# Shaping a nanobody interface against RaiA

The target is the bacterial ribosome-associated translation inhibitor RaiA.

Target sequence: MIEAITITGIKYDLDDTTKKYVTKKIGRLDRYLPKHARKSVTADVRLKEVNKDHGNKYEAEVVLTVPGGVVEASDSTVNMLAAVDIVEMKLMTQLRKYKQATMPHVGSRGVLSRFKRSYARES

Starting nanobody (VHH): QVQLVESGGGLVQAGGSLRLSCAASGITDNNWLMAWYRQDPGKQRALVARIRYFGLALYDDSVKGRFTISRDNAKNTVHLQMNSLKPEDTAVYYCNADHEFSNDEYWGQGTQVTVSS

The site is mostly helical. RaiA presents a basic stretch (Lys24, Lys25, Arg28, Arg31), an acidic pair (Asp85, Glu88), and packing surfaces around Tyr21 and around Ala82, Ile86 and Met89. The nanobody meets the basic stretch with its acidic CDR3, and the acidic pair with CDR2 arginines.

All structures and binding changes here are computed predictions, not laboratory measurements. Each trial is compared with the template, the best design so far. Numbering is sequential along each chain and follows no antibody scheme.

## Trial 1: L56I

The predicted effect of L56I on binding is neutral. Leu56 in CDR2 only grazes target Ala82, and isoleucine is similarly loose against target Asn79 and Ala82. Moving the side chain's branch point seems to add little, so the template keeps leucine.

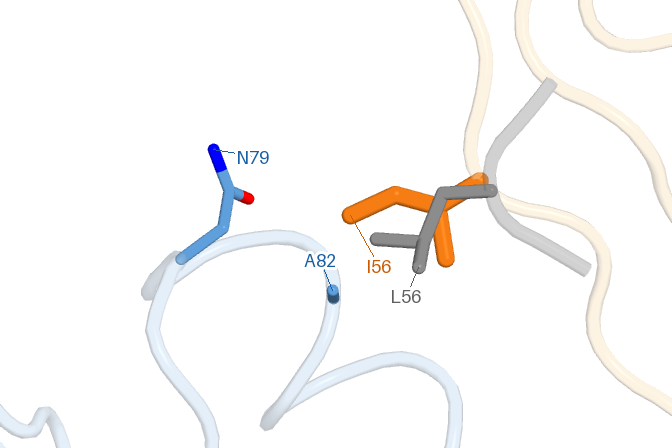
L56I beside target Asn79 and Ala82, with the old side chain gray, the new one orange and target residues blue. Only one of the repeated predictions is pictured each time, with dashes for its possible hydrogen bonds; the discussion ignores those that don't recur across predictions.

## Trial 2: L58F, E100F, S102D

The predicted binding change for L58F, E100F and S102D is a decrease. In the template, Leu58 rests on target Asp85, Ile86 and Met89, Glu100 lies against target Tyr21, and the Ser102 backbone hydrogen-bonds to target Lys24. The variant cannot be placed reliably, so crowding by the new rings is only a possibility.

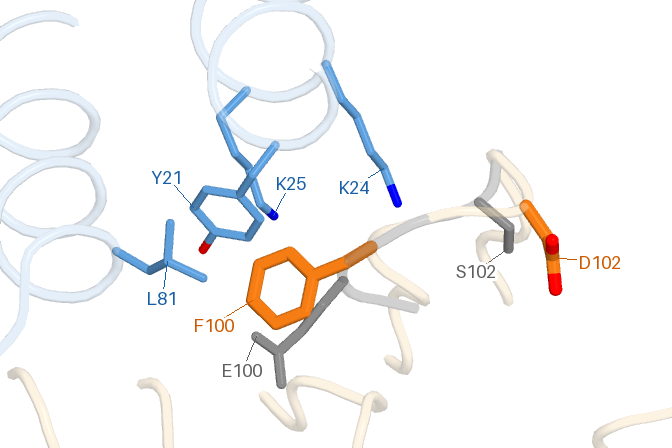
E100F and S102D overlaid on the template's pose, with target Tyr21, Lys24, Lys25 and Leu81.

## Trial 3: R52G, E100V, S102D

Modelled binding strength for the R52G, E100V and S102D variant seems lower than for the template. Glycine removes the Arg52 side chain, which hydrogen-bonds to target Tyr21 and pairs with target Asp85, while valine shortens the binder's reach toward that tyrosine. S102D recurs from the previous loss, but without a dependable pose or a separate test it cannot be blamed.

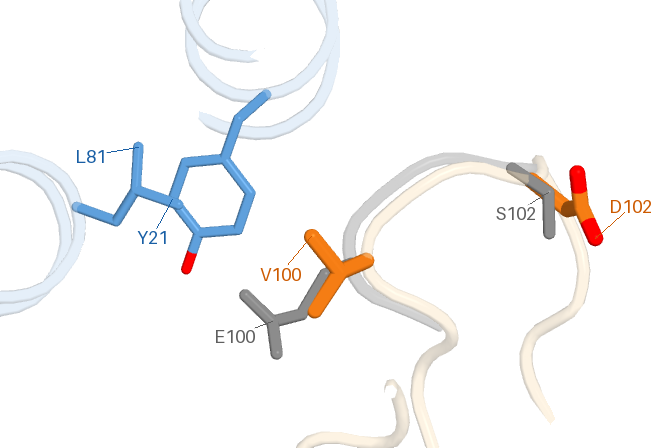
E100V and S102D overlaid on the template's pose, with target Tyr21 and Leu81.

## Trial 4: L33E, L56F, F101Y

With L33E, L56F and F101Y, the nanobody is predicted to bind better. Leu33 in CDR1 hardly reaches RaiA, whereas Glu33 forms a salt bridge with target Lys25, despite sitting near target Asp85. Binder Asp98 gives up its own bridge to that lysine.

The larger Phe56 packs against target Ala82, Asp85 and Ile86, and Tyr101 extends CDR3's packing from target Thr17 to Tyr21. Binder Arg50 also gains a hydrogen bond to the backbone of target Asp85. Both charge pairing and fuller packing may contribute, and all three substitutions enter the template.

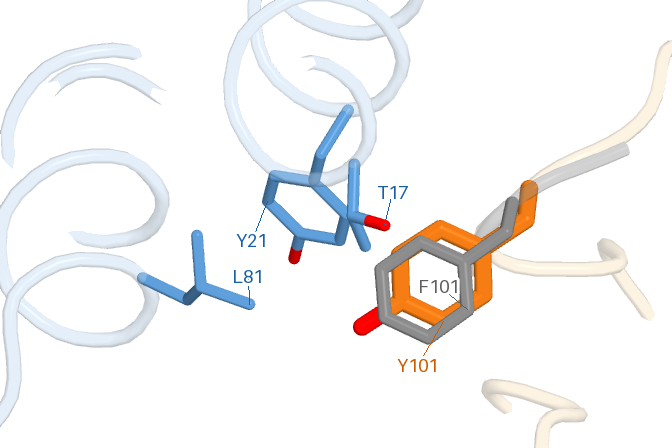
F101Y with target Thr17, Tyr21 and Leu81.

## Trial 5: R52G

Computed against the template, R52G is flat for binding. Arg52's hydrogen bonds to target Tyr21 and the Leu81 backbone disappear, as does its salt bridge with target Asp85. The pose shifts: framework Gln44 and Leu47 lose contacts, while binder Phe54 settles onto target Asn79, Leu81 and Ala82. That new packing may offset the losses. The template is unchanged.

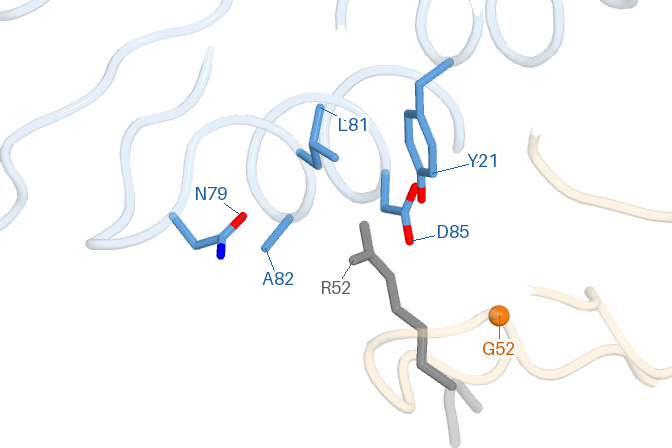
R52G with target Tyr21, Leu81 and Asp85.

## Trial 6: R52I, Y59G, D98M

If you make R52I, Y59G and D98M, predicted binding goes down sharply, and no reliable pose emerges. Binder Tyr59 only brushes target Met89, and losing Arg52 was tolerated with glycine. Suspicion therefore falls on binder Asp98, whose salt bridges with target Lys24 and Arg28 methionine cannot replace, though the trial does not isolate it.

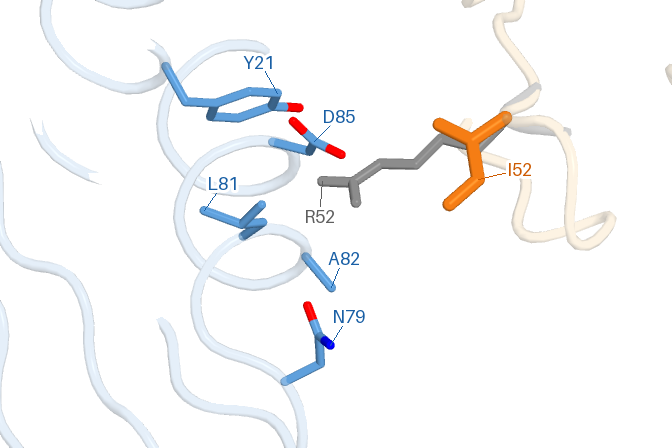
R52I overlaid on the template's pose, with target Tyr21, Leu81 and Asp85.

## Trial 7: Y59D

Y59D has a neutral effect on predicted binding. Tyrosine and aspartate both make only glancing contact with target Met89, which suggests that this CDR2 position is too peripheral for the change to matter. Tyr59 stays.

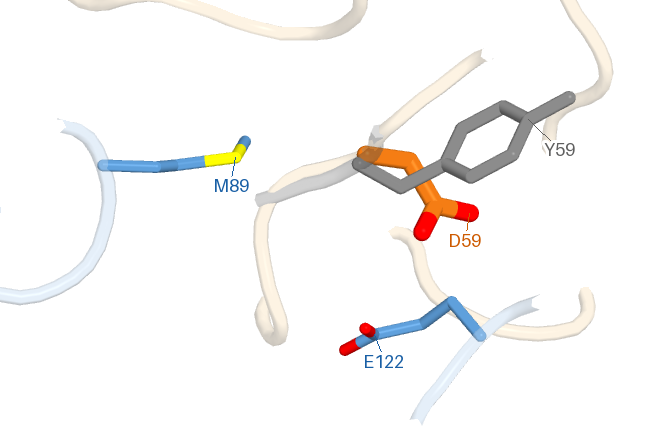
Y59D with target Met89 and Glu122.

## Trial 8: L58P

For L58P, the computed change in binding is a decrease. Leu58 covers target Asp85, Ile86 and Met89, and the proline variant has no trustworthy placement. Proline offers less reach and constrains the backbone, so lost packing and a distorted CDR2 are both plausible.

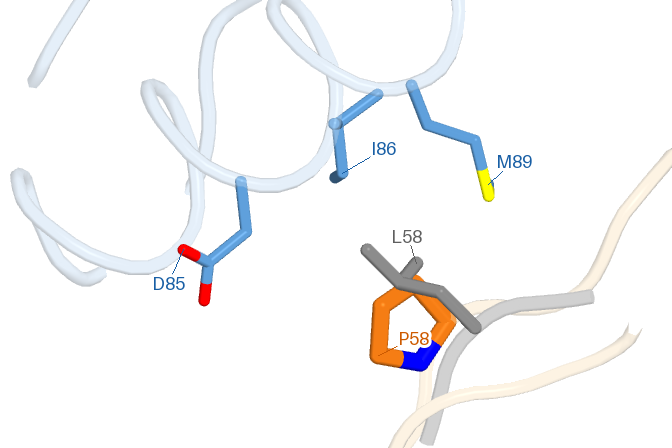
L58P with target Asp85, Ile86 and Met89.

## Trial 9: R52N, E100D, N103R

Predicted binding strength with R52N, E100D and N103R is far higher than for the template. Asn52 retains only a faint contact with target Asp85. The shorter Asp100 still lies against target Tyr21 and adds a salt bridge with target Lys25. Arg103 packs against target Met1, where Asn103 merely skimmed target Lys24.

Nearby charges rearrange too. Target Arg28 trades binder Glu105 for Glu33, and binder Arg50 now sits near target Arg28 instead of Lys25. A better fit of acids to the basic stretch may explain the gain, but the credit belongs to the set, and all three substitutions are carried forward.

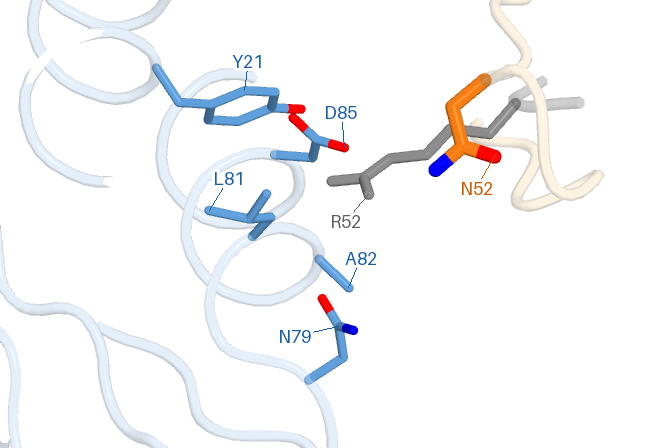
R52N with target Tyr21, Leu81 and Asp85.

## Trial 10: E33L, D100E, Y101F

The E33L, D100E and Y101F variant is predicted to bind far worse, and its pose is uncertain. These reversions remove Glu33's pairing with target Lys25 and Arg28, lengthen the other acid serving that lysine, and strip the hydroxyl from the ring lying on target Thr17, Lys20 and Tyr21. Weaker charge pairing is a likely contributor.

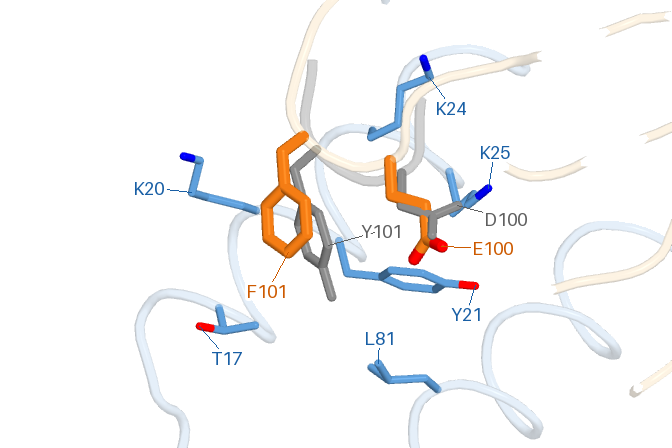
Y101F and D100E overlaid on the template's pose, with target Thr17, Lys20, Tyr21 and Lys25.

## Trial 11: E33L, F56L, R103G

Against the template, E33L, F56L and R103G compute as strongly negative for binding. The Glu33 charge goes again, along with the Phe56 ring on target Ala82 and Ile86 and the Arg103 side chain on target Met1. No dependable pose shows which matters most, although E33L is shared with the previous loss.

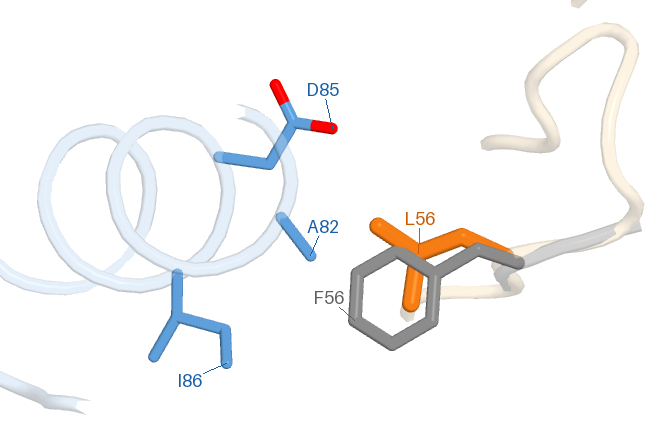
F56L overlaid on the template's pose, with target Ala82, Asp85 and Ile86.

## Trial 12: D98W

Make D98W alone, and expected binding drops steeply. Binder Asp98 bridges target Lys24 and Arg28, whereas the tryptophan variant cannot be confidently positioned. A bulky neutral ring probably cannot substitute for a compact carboxylate between these positive charges, a reading consistent with the earlier D98M combination.

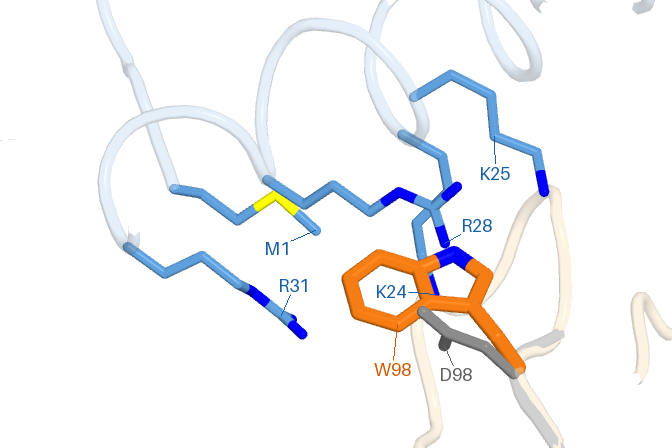
D98W overlaid on the template's pose, with target Lys24, Lys25, Arg28 and Arg31.

## Trial 13: E33Y, D98S, Y101F

The modelled effect of E33Y, D98S and Y101F on binding is strongly negative, leaving no reliable pose. Tyrosine and serine can hydrogen-bond, but they remove both acids paired with target Arg28. Polarity alone may be insufficient here, though the lost Tyr101 hydroxyl could also contribute.

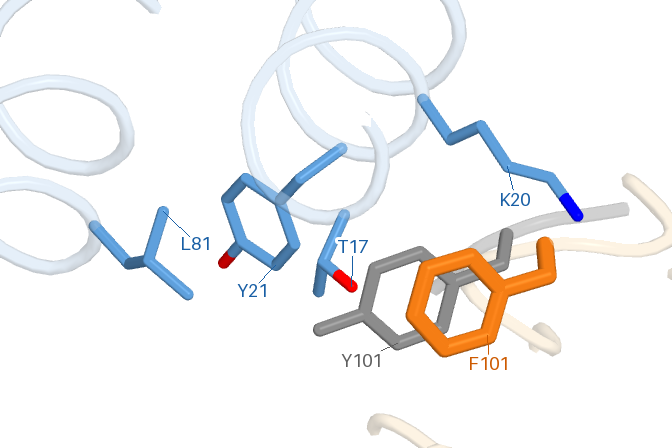
Y101F overlaid on the template's pose, with target Thr17, Lys20 and Tyr21.

## Trial 14: R103E

For R103E, essentially no binding change is predicted. Arg103's packing against target Met1 gives way to light contacts with target Met1 and Lys24. Tolerance of a charge reversal suggests that the gain in trial 9 does not depend on a positive charge here. The template retains arginine.

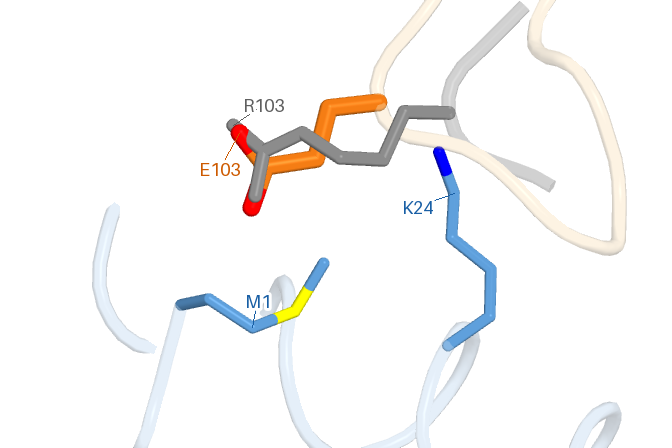
R103E with target Met1 and Lys24.

## Trial 15: N52L, R103S, E105D

Computed binding with N52L, R103S and E105D seems far weaker than for the template. Leucine puts a nonpolar group near target Asp85, and shortening binder Glu105 could strain its salt bridge with target Arg31. Either seems a likelier cause than the change at tolerant position 103, but the variant's placement is too uncertain to tell.

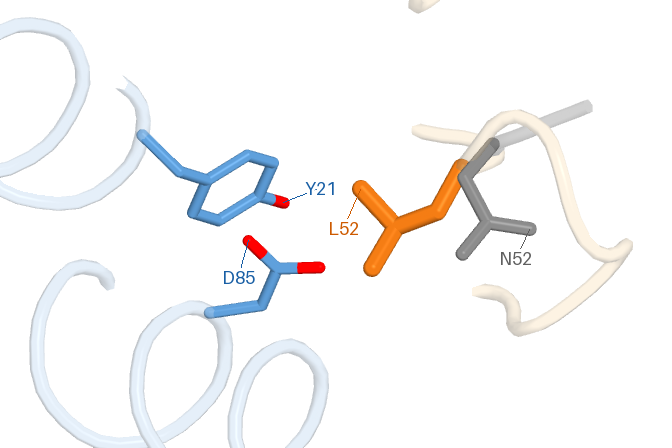
N52L overlaid on the template's pose, with target Tyr21 and Asp85.

## Trial 16: F54A

The F54A variant is predicted to bind better. Neither residue at this CDR2 position touches RaiA consistently, so direct contacts do not explain the gain. Elsewhere, binder Gln44 regains a hydrogen bond to the backbone of target Arg31. Binder Arg50 exchanges its hydrogen bond to the target Asp85 backbone for packing on that residue, and nears target Lys25 again. Ala54 joins the template.

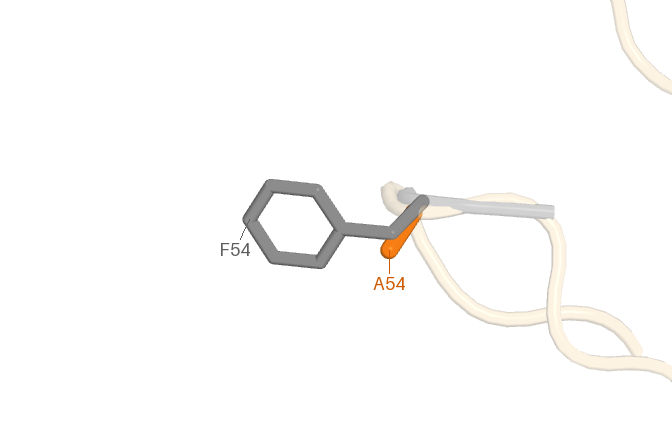
F54A, with no target residue close enough to be drawn.

## Trial 17: L58F, D98W, Y101F

Compared with the template, L58F, D98W and Y101F give a strongly negative computed outcome for binding, with no settled pose. The substitutions alter two packing residues and remove Asp98's bridges to target Lys24 and Arg28. D98W was very damaging alone and could suffice, so little follows about either phenylalanine.

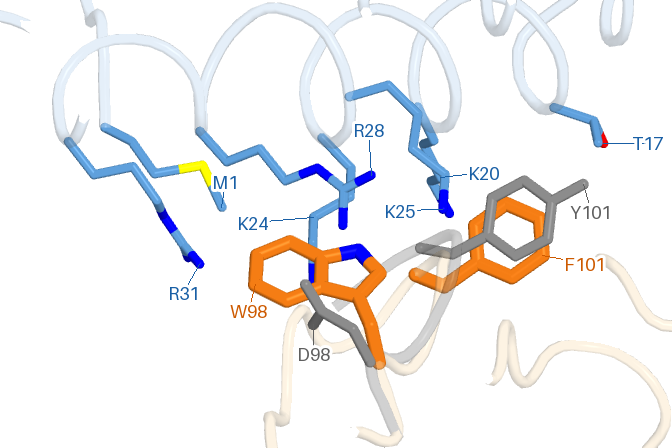
Y101F and D98W overlaid on the template's pose, with target Thr17, Lys20, Lys24 and Arg28.

## Trial 18: F56Y, D104Q, E105Y

If you introduce F56Y, D104Q and E105Y, predicted binding falls a long way. Tyr56 packs against target Asn79 and Ala82, giving up Ile86. Gln104 loses aspartate's slight contact with target Lys24, and Tyr105 lies against target Arg31 without the former salt bridge.

The bridges from binder Arg50 to target Asp85 and from binder Asp100 to target Lys25 also vanish. Removing CDR3 acids while adding a hydroxyl at a nonpolar patch appears to unsettle the wider interface.

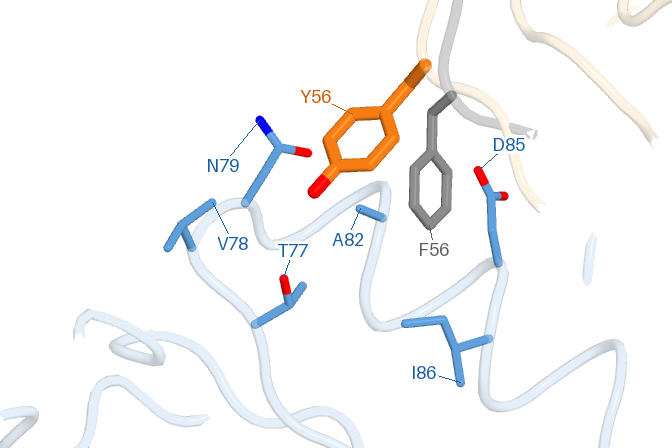
F56Y with target Asn79, Ala82, Asp85 and Ile86.

## Trial 19: E33L

The predicted effect of E33L on binding is strongly negative. Leucine cannot maintain Glu33's salt bridges with target Lys25 and Arg28, and no convincing pose remains. This single reversion isolates Glu33 as important to the template, most likely through its charge.

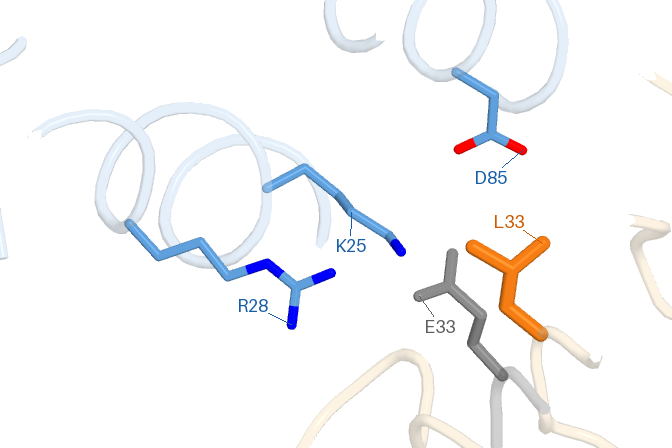
E33L overlaid on the template's pose, with target Lys25, Arg28 and Asp85.

## The resulting design

The best design is the template from trial 16, carrying L33E, R52N, F54A, L56F, E100D, F101Y and N103R. It is predicted to bind far better than the starting nanobody, and its interface is modelled with confidence.

Final sequence: QVQLVESGGGLVQAGGSLRLSCAASGITDNNWEMAWYRQDPGKQRALVARINYAGFALYDDSVKGRFTISRDNAKNTVHLQMNSLKPEDTAVYYCNADHDYSRDEYWGQGTQVTVSS

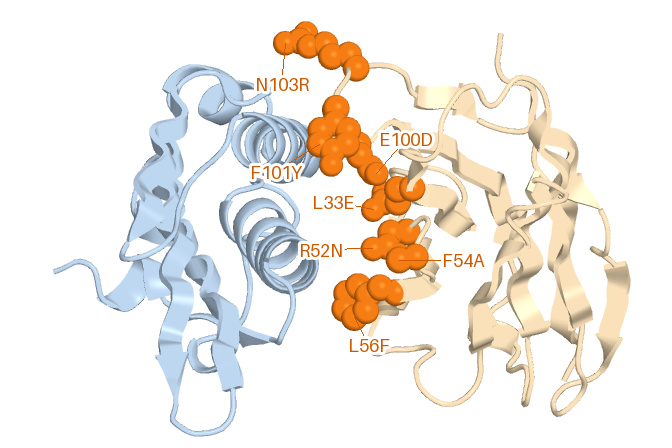
The final complex, with RaiA pale blue, the nanobody pale orange and side chains that differ from the start as orange spheres.

## What RaiA wants from a binder

Above all, the predictions favor acids facing RaiA's basic stretch. Binder Glu33 pairs with target Lys25 and Arg28, and binder Asp98 with target Lys24 and Arg28; single substitutions support the importance of both. Binder Asp100 and Glu105 extend the network to target Lys25 and Arg31, though their evidence comes from combinations. Binder Arg50, never varied, supplies the opposite charge for target Asp85 and Glu88.

Around those charges, the favored design uses nonpolar and aromatic packing: Phe56 and Leu58 over target Ala82, Ile86 and Met89, and Tyr101 along target Thr17, Lys20 and Tyr21. Of these, only Leu58 was replaced on its own. Alanine is preferred to phenylalanine at binder position 54, while positions 52, 59 and 103 each tolerate a drastic substitution.

The predictions argue against neutral replacements for Glu33 or Asp98, proline at position 58, and combinations that strip acids from CDR3.